Student: The target is 2-aminomuconate deaminase.

Target sequence: MAINTDKAAKPVGKYVHAKEAGDLVFLSGVGPRHPETDEIPAGIEDQTHAVFSNVKAILEAANLSMSNVVDIMVFLTNMKDDFSRFNQIYAEYLDGFEVTRTTIEVGSLPTPISVEFKVVAQK

Starting binder: MSRAEIYAEILKEIARAAPREALREIIEIGREIIREGEASKDGEIDFAYQFYWQRKAVESGDAELLIKVARHLFRQGNPEMQRVALEELEKLA

The two are predicted to dock like this:
Amino acid sequence: MAINTDKAAKPVGKYVHAKEAGDLVFLSGVGPRHPETDEIPAGIEDQTHAVFSNVKAILEAANLSMSNVVDIMVFLTNMKDDFSRFNQIYAEYLDGFEVTRTTIEVGSLPTPISVEFKVVAQK
Amino acid sequence: MSRAEIYAEILKEIARAAPREALREIIEIGREIIREGEASKDGEIDFAYQFYWQRKAVESGDAELLIKVARHLFRQGNPEMQRVALEELEKLA
């Protein structure tokens, strides 16, 4: 089942916010754009918070929460400068949950953002 | 302060910064959201993130930004938070 919500940043291309495949729910890449203002926060701290806000909204539209997350792939555009502060905030959101993670640096993302997540959840 | 009180205070600060017509629109948005049942089940809000947008909107003086930030925050509340916040906003009108 395809899942969309207007409580998370709108897709910038032809994709849905999430799709169910059996017991798994795959989210499209989630960036830090605000769903109402379309603005991107200036720094890695506020961008990380923004990504989690969008992730939570998409999960809620799927009748899920952070407790259903099984894997997160993190894309950073400036690992050297941003990883430490990103990782502190990430740990706060995932406190009490057991989630696999991969973090990589990428050359660019479709919009001028510092961080994006690819998330898989399970019902 | 309780989570409902913090939620209401953020919305009130946005509303206090709003011109009269924008304040009326924020209140009507709150009424519509409640009428349509557009609530978050658990009301789990990251208030640090919401404080960022509140400050940005208030400092801008931009009525459209104030309305957009208020709408987004209002939709994240559970029904109790929304009802309490709306009652407080209506006192400002």

All structures and outcomes here are computed predictions, not laboratory measurements. What does the binder swap Arg75Val do?

Tutor: It comes out far behind the starting design, which remains our reference. Arg75, on binder helix 4, forms salt bridges with target Asp6 and Glu36 and rests against target Lys7. With valine, the binder cannot be placed reliably, perhaps because a short, uncharged side chain cannot span those acids.

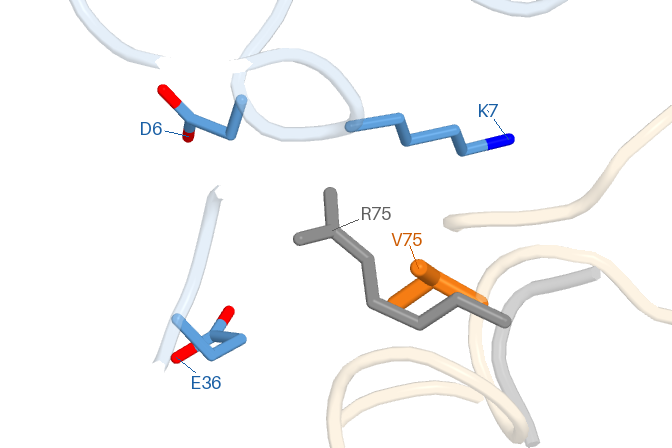
Arg75Val is shown with the old side chain in gray, the new in orange, and target Asp6, Lys7 and Glu36 in blue. Throughout, dashed lines are the polar contacts of just the one model drawn; the discussion ignores those that don't recur across predictions.

Student: What about Asp46His + Leu65Lys?

Tutor: The pair is predicted to be beneficial and becomes the reference. Binder loop position 46 gives up hydrogen bonds to target His49 and Tyr93, but its histidine lies against both. On helix 4, position 65 trades contact with target Thr37 for a salt bridge to target Glu39, which loses its bridge to binder Lys56. Either swap could account for the gain.

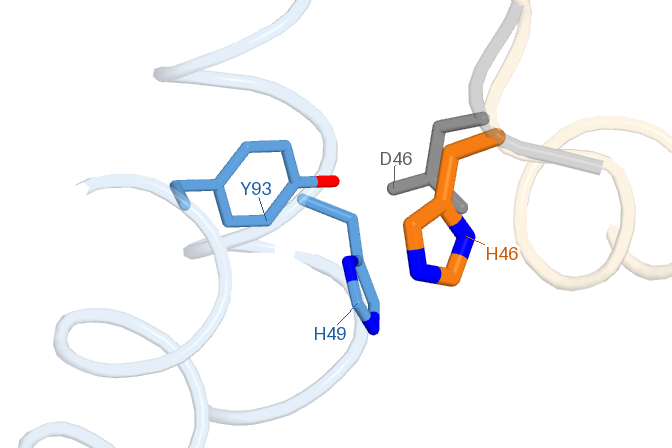
Asp46His is shown with target His49 and Tyr93.

Student: And Glu38Arg + Lys68Thr?

Tutor: This variant falls far behind in the prediction. Binder loop residue Glu38 only grazes target Lys7, while Lys68 on helix 4 lies along target Glu36 and Thr37. Threonine may lack the reach, but no dependable complex emerges to show it.

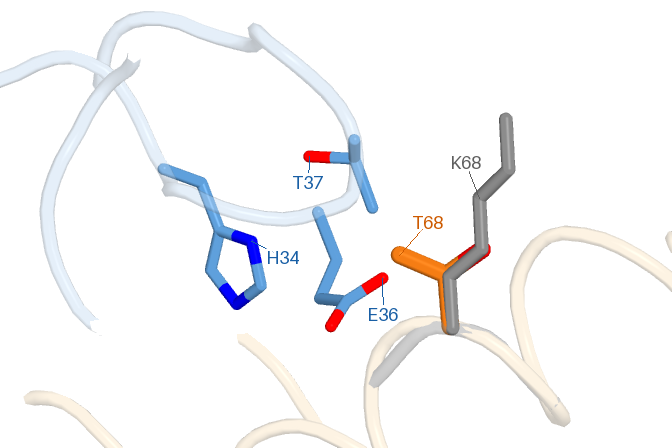
Lys68Thr is overlaid on the earlier pose, beside target His34, Glu36 and Thr37.

Student: How does Arg71Val + Arg75Pro fare?

Tutor: It is predicted to be strongly deleterious. Both binder arginines pair with target Glu36, and Arg75 also with target Asp6; the variant's placement is uncertain. Besides the lost charges, proline may distort helix 4.

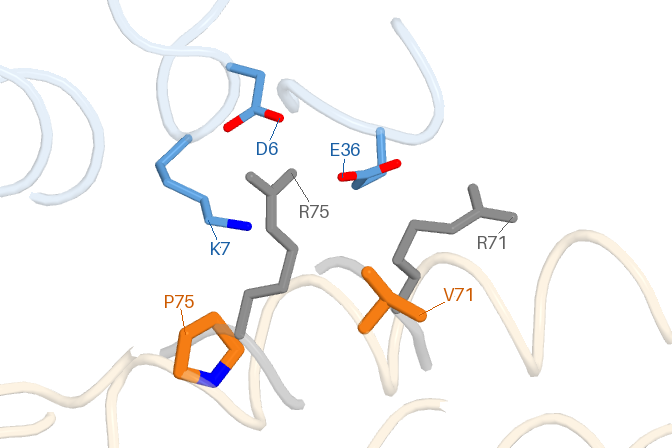
Arg71Val + Arg75Pro is shown with target Asp6, Lys7 and Glu36.

Student: What happens with Gln50Asn + Pro79Ala?

Tutor: It comes out ahead in the prediction, so both swaps join the reference. Neither position, on binder helices 3 and 5 respectively, touches the target consistently before or after. Elsewhere, binder Glu38 gains a backbone hydrogen bond with target Lys7, and binder Ala48 settles against target His49. The benefit seems indirect.

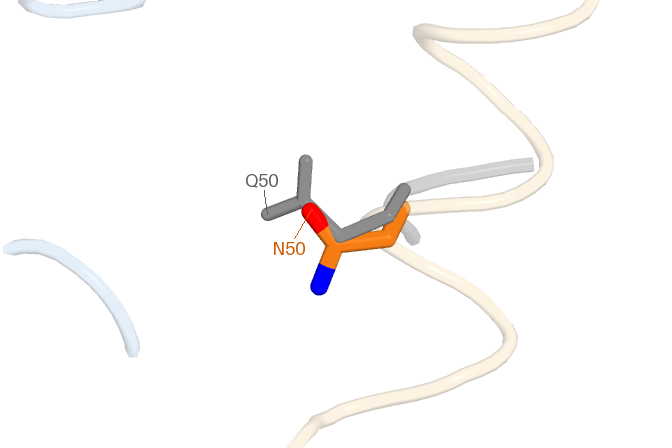
Gln50Asn is shown with no target residue close enough to draw.

Student: And Ala48Ser + Trp53Tyr?

Tutor: Predicted binding diminishes sharply. On binder helix 3, Ser48 only brushes target His49, where alanine sits snugly. Trp53 covers target His34, Glu39 and Pro41, whereas tyrosine keeps only His34. Binder Tyr52 also loses its hydrogen bond to the backbone of target Ala42. The smaller ring probably covers this loop less well, though serine may share the blame.

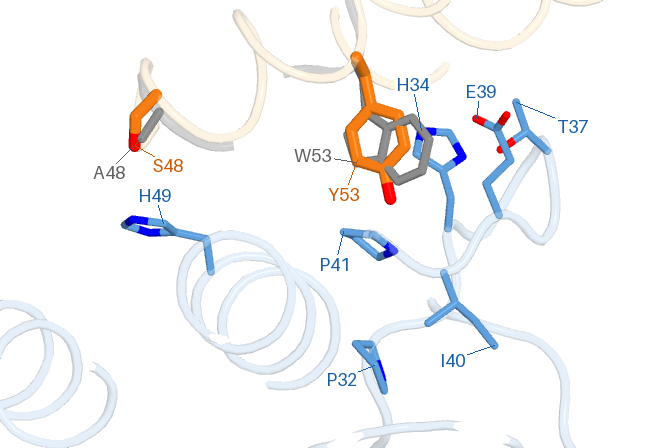
Ala48Ser + Trp53Tyr is shown with target residues including His34, Glu39, Pro41 and His49.

Student: What does Arg71Val do alone?

Tutor: It comes out behind in the prediction. The salt bridge to target Glu36 gives way to a glancing touch, and binder Arg75 loses its bridge to target Asp6. This suggests Arg71 also helps position its neighbor.

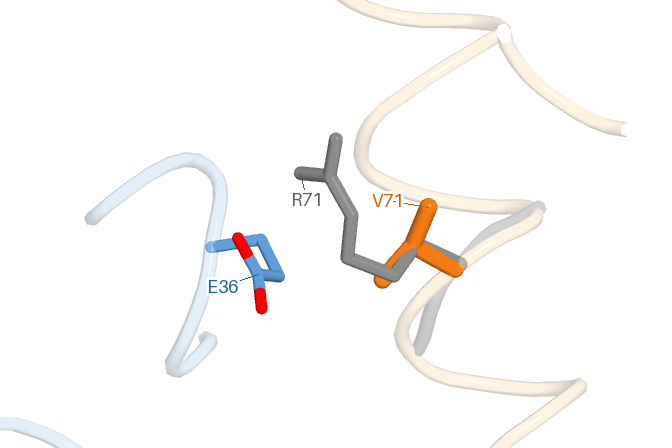
Arg71Val is shown with target Glu36.

Student: How about Lys41Asn + Tyr52Asn?

Tutor: The prediction puts it far behind. Binder loop position 41 goes from skimming target Glu60 and Asn63 to a backbone hydrogen bond with Glu60. On helix 3, Asn52 hydrogen-bonds to target Asp46, but sacrifices tyrosine's packing against target Pro41 and Asp46 and its bond to target Ala42. New hydrogen bonds apparently cannot replace a well-seated ring.

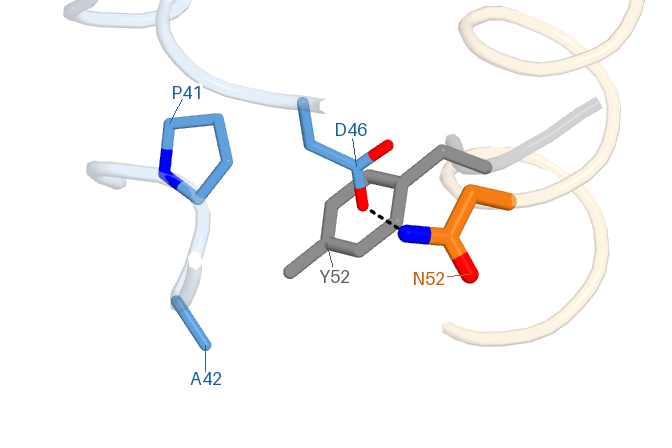
Tyr52Asn is shown with target Pro41, Ala42 and Asp46.

Student: And Tyr52Phe + Arg71Pro?

Tutor: This pair is predicted to be very deleterious, with no trustworthy arrangement of the complex. Phenylalanine lacks the hydroxyl for bonding to target Ala42, while proline removes the bridge to target Glu36 and may bend helix 4. The hydroxyl's own worth stays unresolved.

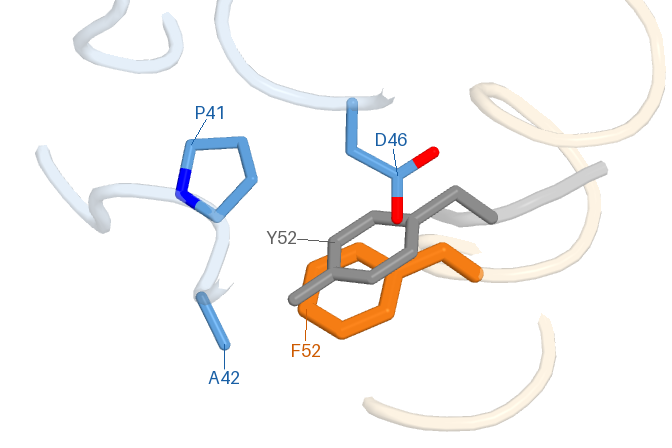
Tyr52Phe is shown with target Pro41, Ala42 and Asp46.

Student: What does His46Asn change?

Tutor: It is predicted to be neutral, and the reference keeps histidine. Asparagine preserves the hydrogen bond that histidine now makes to target Tyr93, though not the packing. Binder Lys65 gains contact with target Glu39 while binder Ala48 leaves target His49, so the changes may cancel.

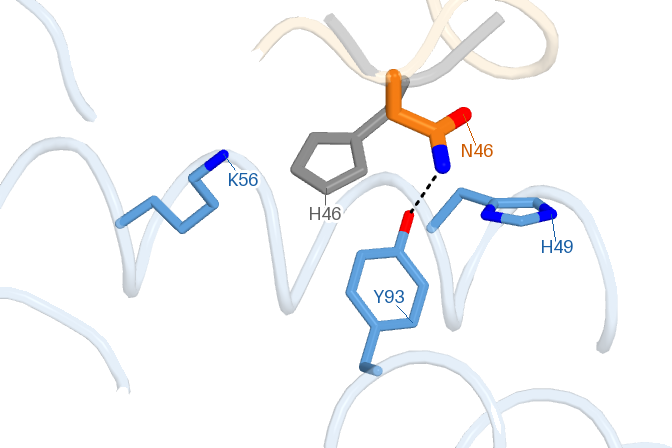
His46Asn is shown with target His49, Lys56 and Tyr93.

Student: What about Ala48Lys + His72Arg?

Tutor: It lands far behind in the prediction. Binder Ala48 fits against target His49, and His72, on helix 4, against target His34 and Pro35. Long, charged replacements may crowd these spots, although the modelled placement is too uncertain to tell.

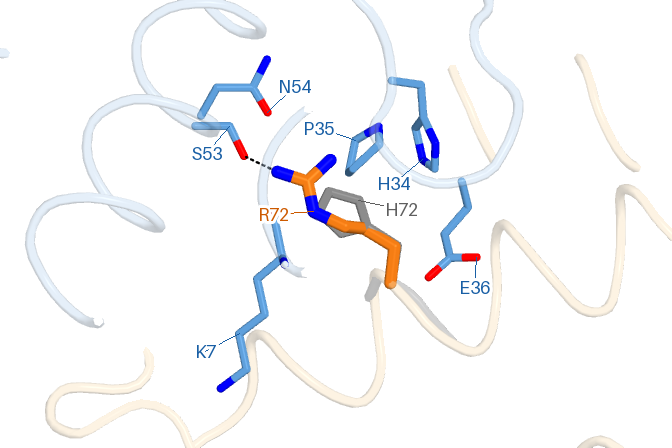
His72Arg is shown with target residues including His34, Pro35 and Glu36.

Student: And Glu38Arg + Arg75His?

Tutor: Together they are predicted to diminish binding. Binder Arg38 keeps the backbone hydrogen bond with target Lys7 and adds a salt bridge to target Asp6. His75 still touches target Lys7 but bridges neither Asp6 nor Glu36. The added bridge seems insufficient compensation.

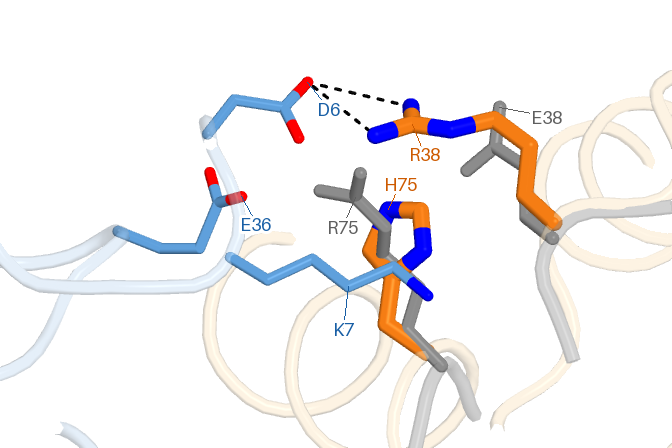
Glu38Arg + Arg75His is shown with target Asp6, Lys7 and Glu36.

Student: How does His72Glu + Arg75Tyr do?

Tutor: It trails far behind in the prediction. Binder Glu72 retains contact with target His34 and Pro35, and Tyr75 with target Lys7, but arginine's salt bridges vanish. Removing positive charge while adding negative charge probably suits this acidic patch poorly.

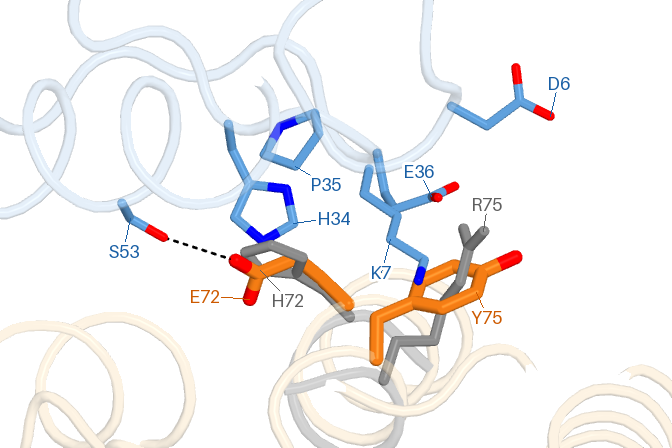
His72Glu + Arg75Tyr is shown with target residues including Asp6, Lys7, His34, Pro35 and Glu36.

Student: What about Val69Gln + Arg75Glu?

Tutor: The variant is predicted to be deleterious. On binder helix 4, Val69 hardly reaches target His34 and Thr37, whereas glutamine hydrogen-bonds to His34. However, Glu75 forfeits arginine's bridges and sits near target Glu36, which also loses its bridge to binder Arg71. Charge mismatch plausibly outweighs the new bond.

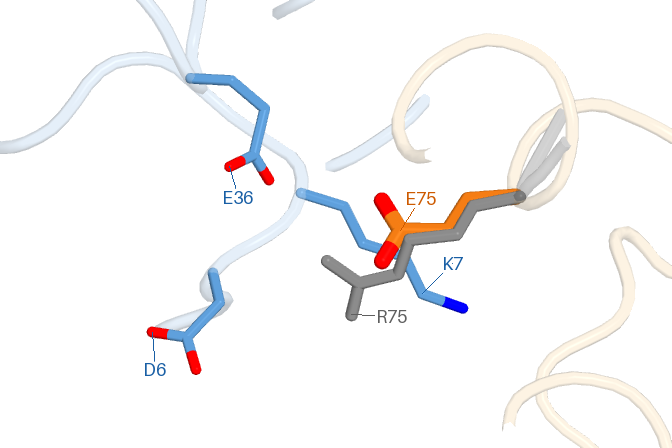
Arg75Glu is shown with target Asp6, Lys7 and Glu36.

Student: And Glu44Asp + Tyr52Arg?

Tutor: Predicted binding drops steeply, with no credible placement. Binder loop residue Glu44 only skims target Lys56, so losing Tyr52's fit against target Pro41 and Asp46 is the likelier cause, though it is not isolated.

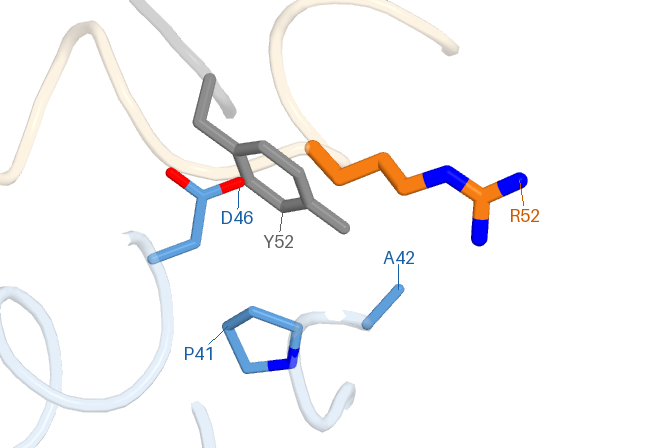
Tyr52Arg is shown with target Pro41, Ala42 and Asp46.

Student: What happens with Tyr52Val + Lys68Trp?

Tutor: It comes out far behind, and its modelled contacts are unreliable. Valine cannot reproduce tyrosine's hydrogen bond to target Ala42, and tryptophan puts uncharged bulk where lysine meets target Glu36 and Thr37. Either could unseat the binder.

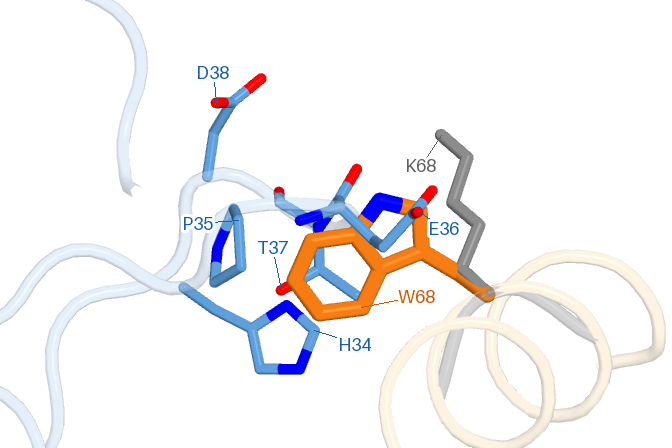
Lys68Trp is overlaid on the earlier pose, near target residues including Glu36 and Thr37.

Student: How about Arg3Glu?

Tutor: It is predicted to boost binding greatly and becomes the reference. Neither side chain at this helix 1 position has lasting contact with the target, although binder His46 gains packing against target Phe52 and Lys56. The contacts do not explain how the charge reversal brings this about.

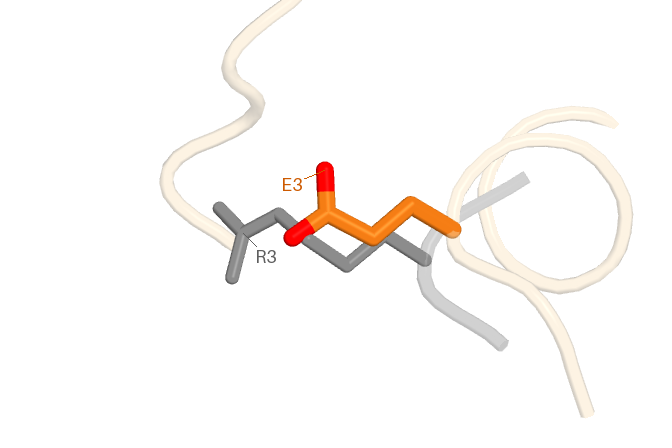
Arg3Glu is shown with no target residue close enough to draw.

Student: And Ala15Gly?

Tutor: That swap comes out behind in the prediction and is dropped. Neither residue engages the target steadily, so contacts offer no explanation. Glycine's flexibility may weaken binder helix 1.

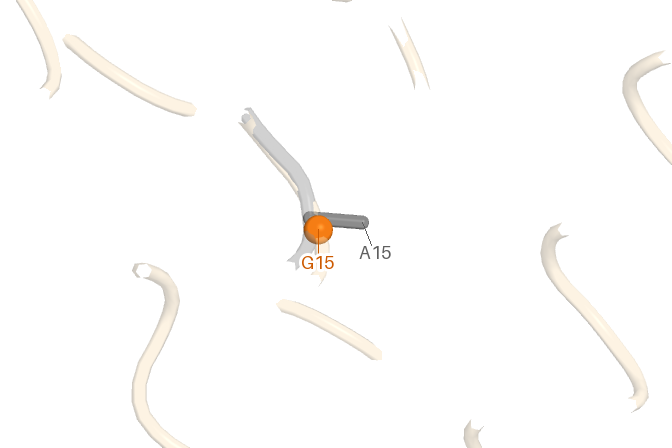
Ala15Gly is shown with no target residue close enough to draw.

Student: Which design is best overall?

Tutor: The one carrying Arg3Glu + Asp46His + Gln50Asn + Leu65Lys + Pro79Ala. It comes out far ahead of the start, with a confidently predicted interface.

Its sequence: MSEAEIYAEILKEIARAAPREALREIIEIGREIIREGEASKDGEIHFAYNFYWQRKAVESGDAEKLIKVARHLFRQGNAEMQRVALEELEKLA

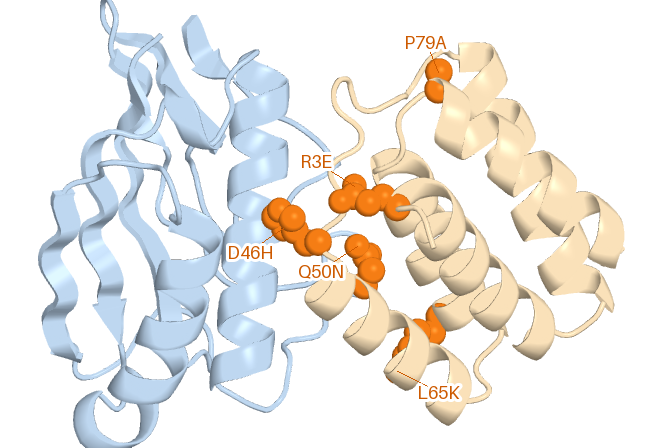
The final complex shows the target in pale blue, the binder in pale orange, and side chains changed from the start as orange spheres.

Student: So what does this target want from a binder?

Tutor: The predictions favor long, positive side chains on helix 4 facing the target's acidic loops: binder Lys65 at target Glu39, Lys68 and Arg71 at target Glu36, and Arg75 at target Asp6. The arginines have the clearest support, since replacing either alone with valine sets the design back.

They also favor rings: binder Tyr52 at target Pro41, Ala42 and Asp46, Trp53 across target His34, Glu39 and Pro41, and His72 at target His34 and Pro35. Small binder Ala48 appears to suit target His49. These preferences rest on paired swaps, so they are less certain. Binder position 46 accepts histidine or asparagine beside target Tyr93, and away from the interface, Glu3 and the Asn50 and Ala79 pair are favored.

The predictions argue against stripping positive charge from helix 4, trading the large rings for smaller side chains, or putting proline in helix 4 or glycine at position 15.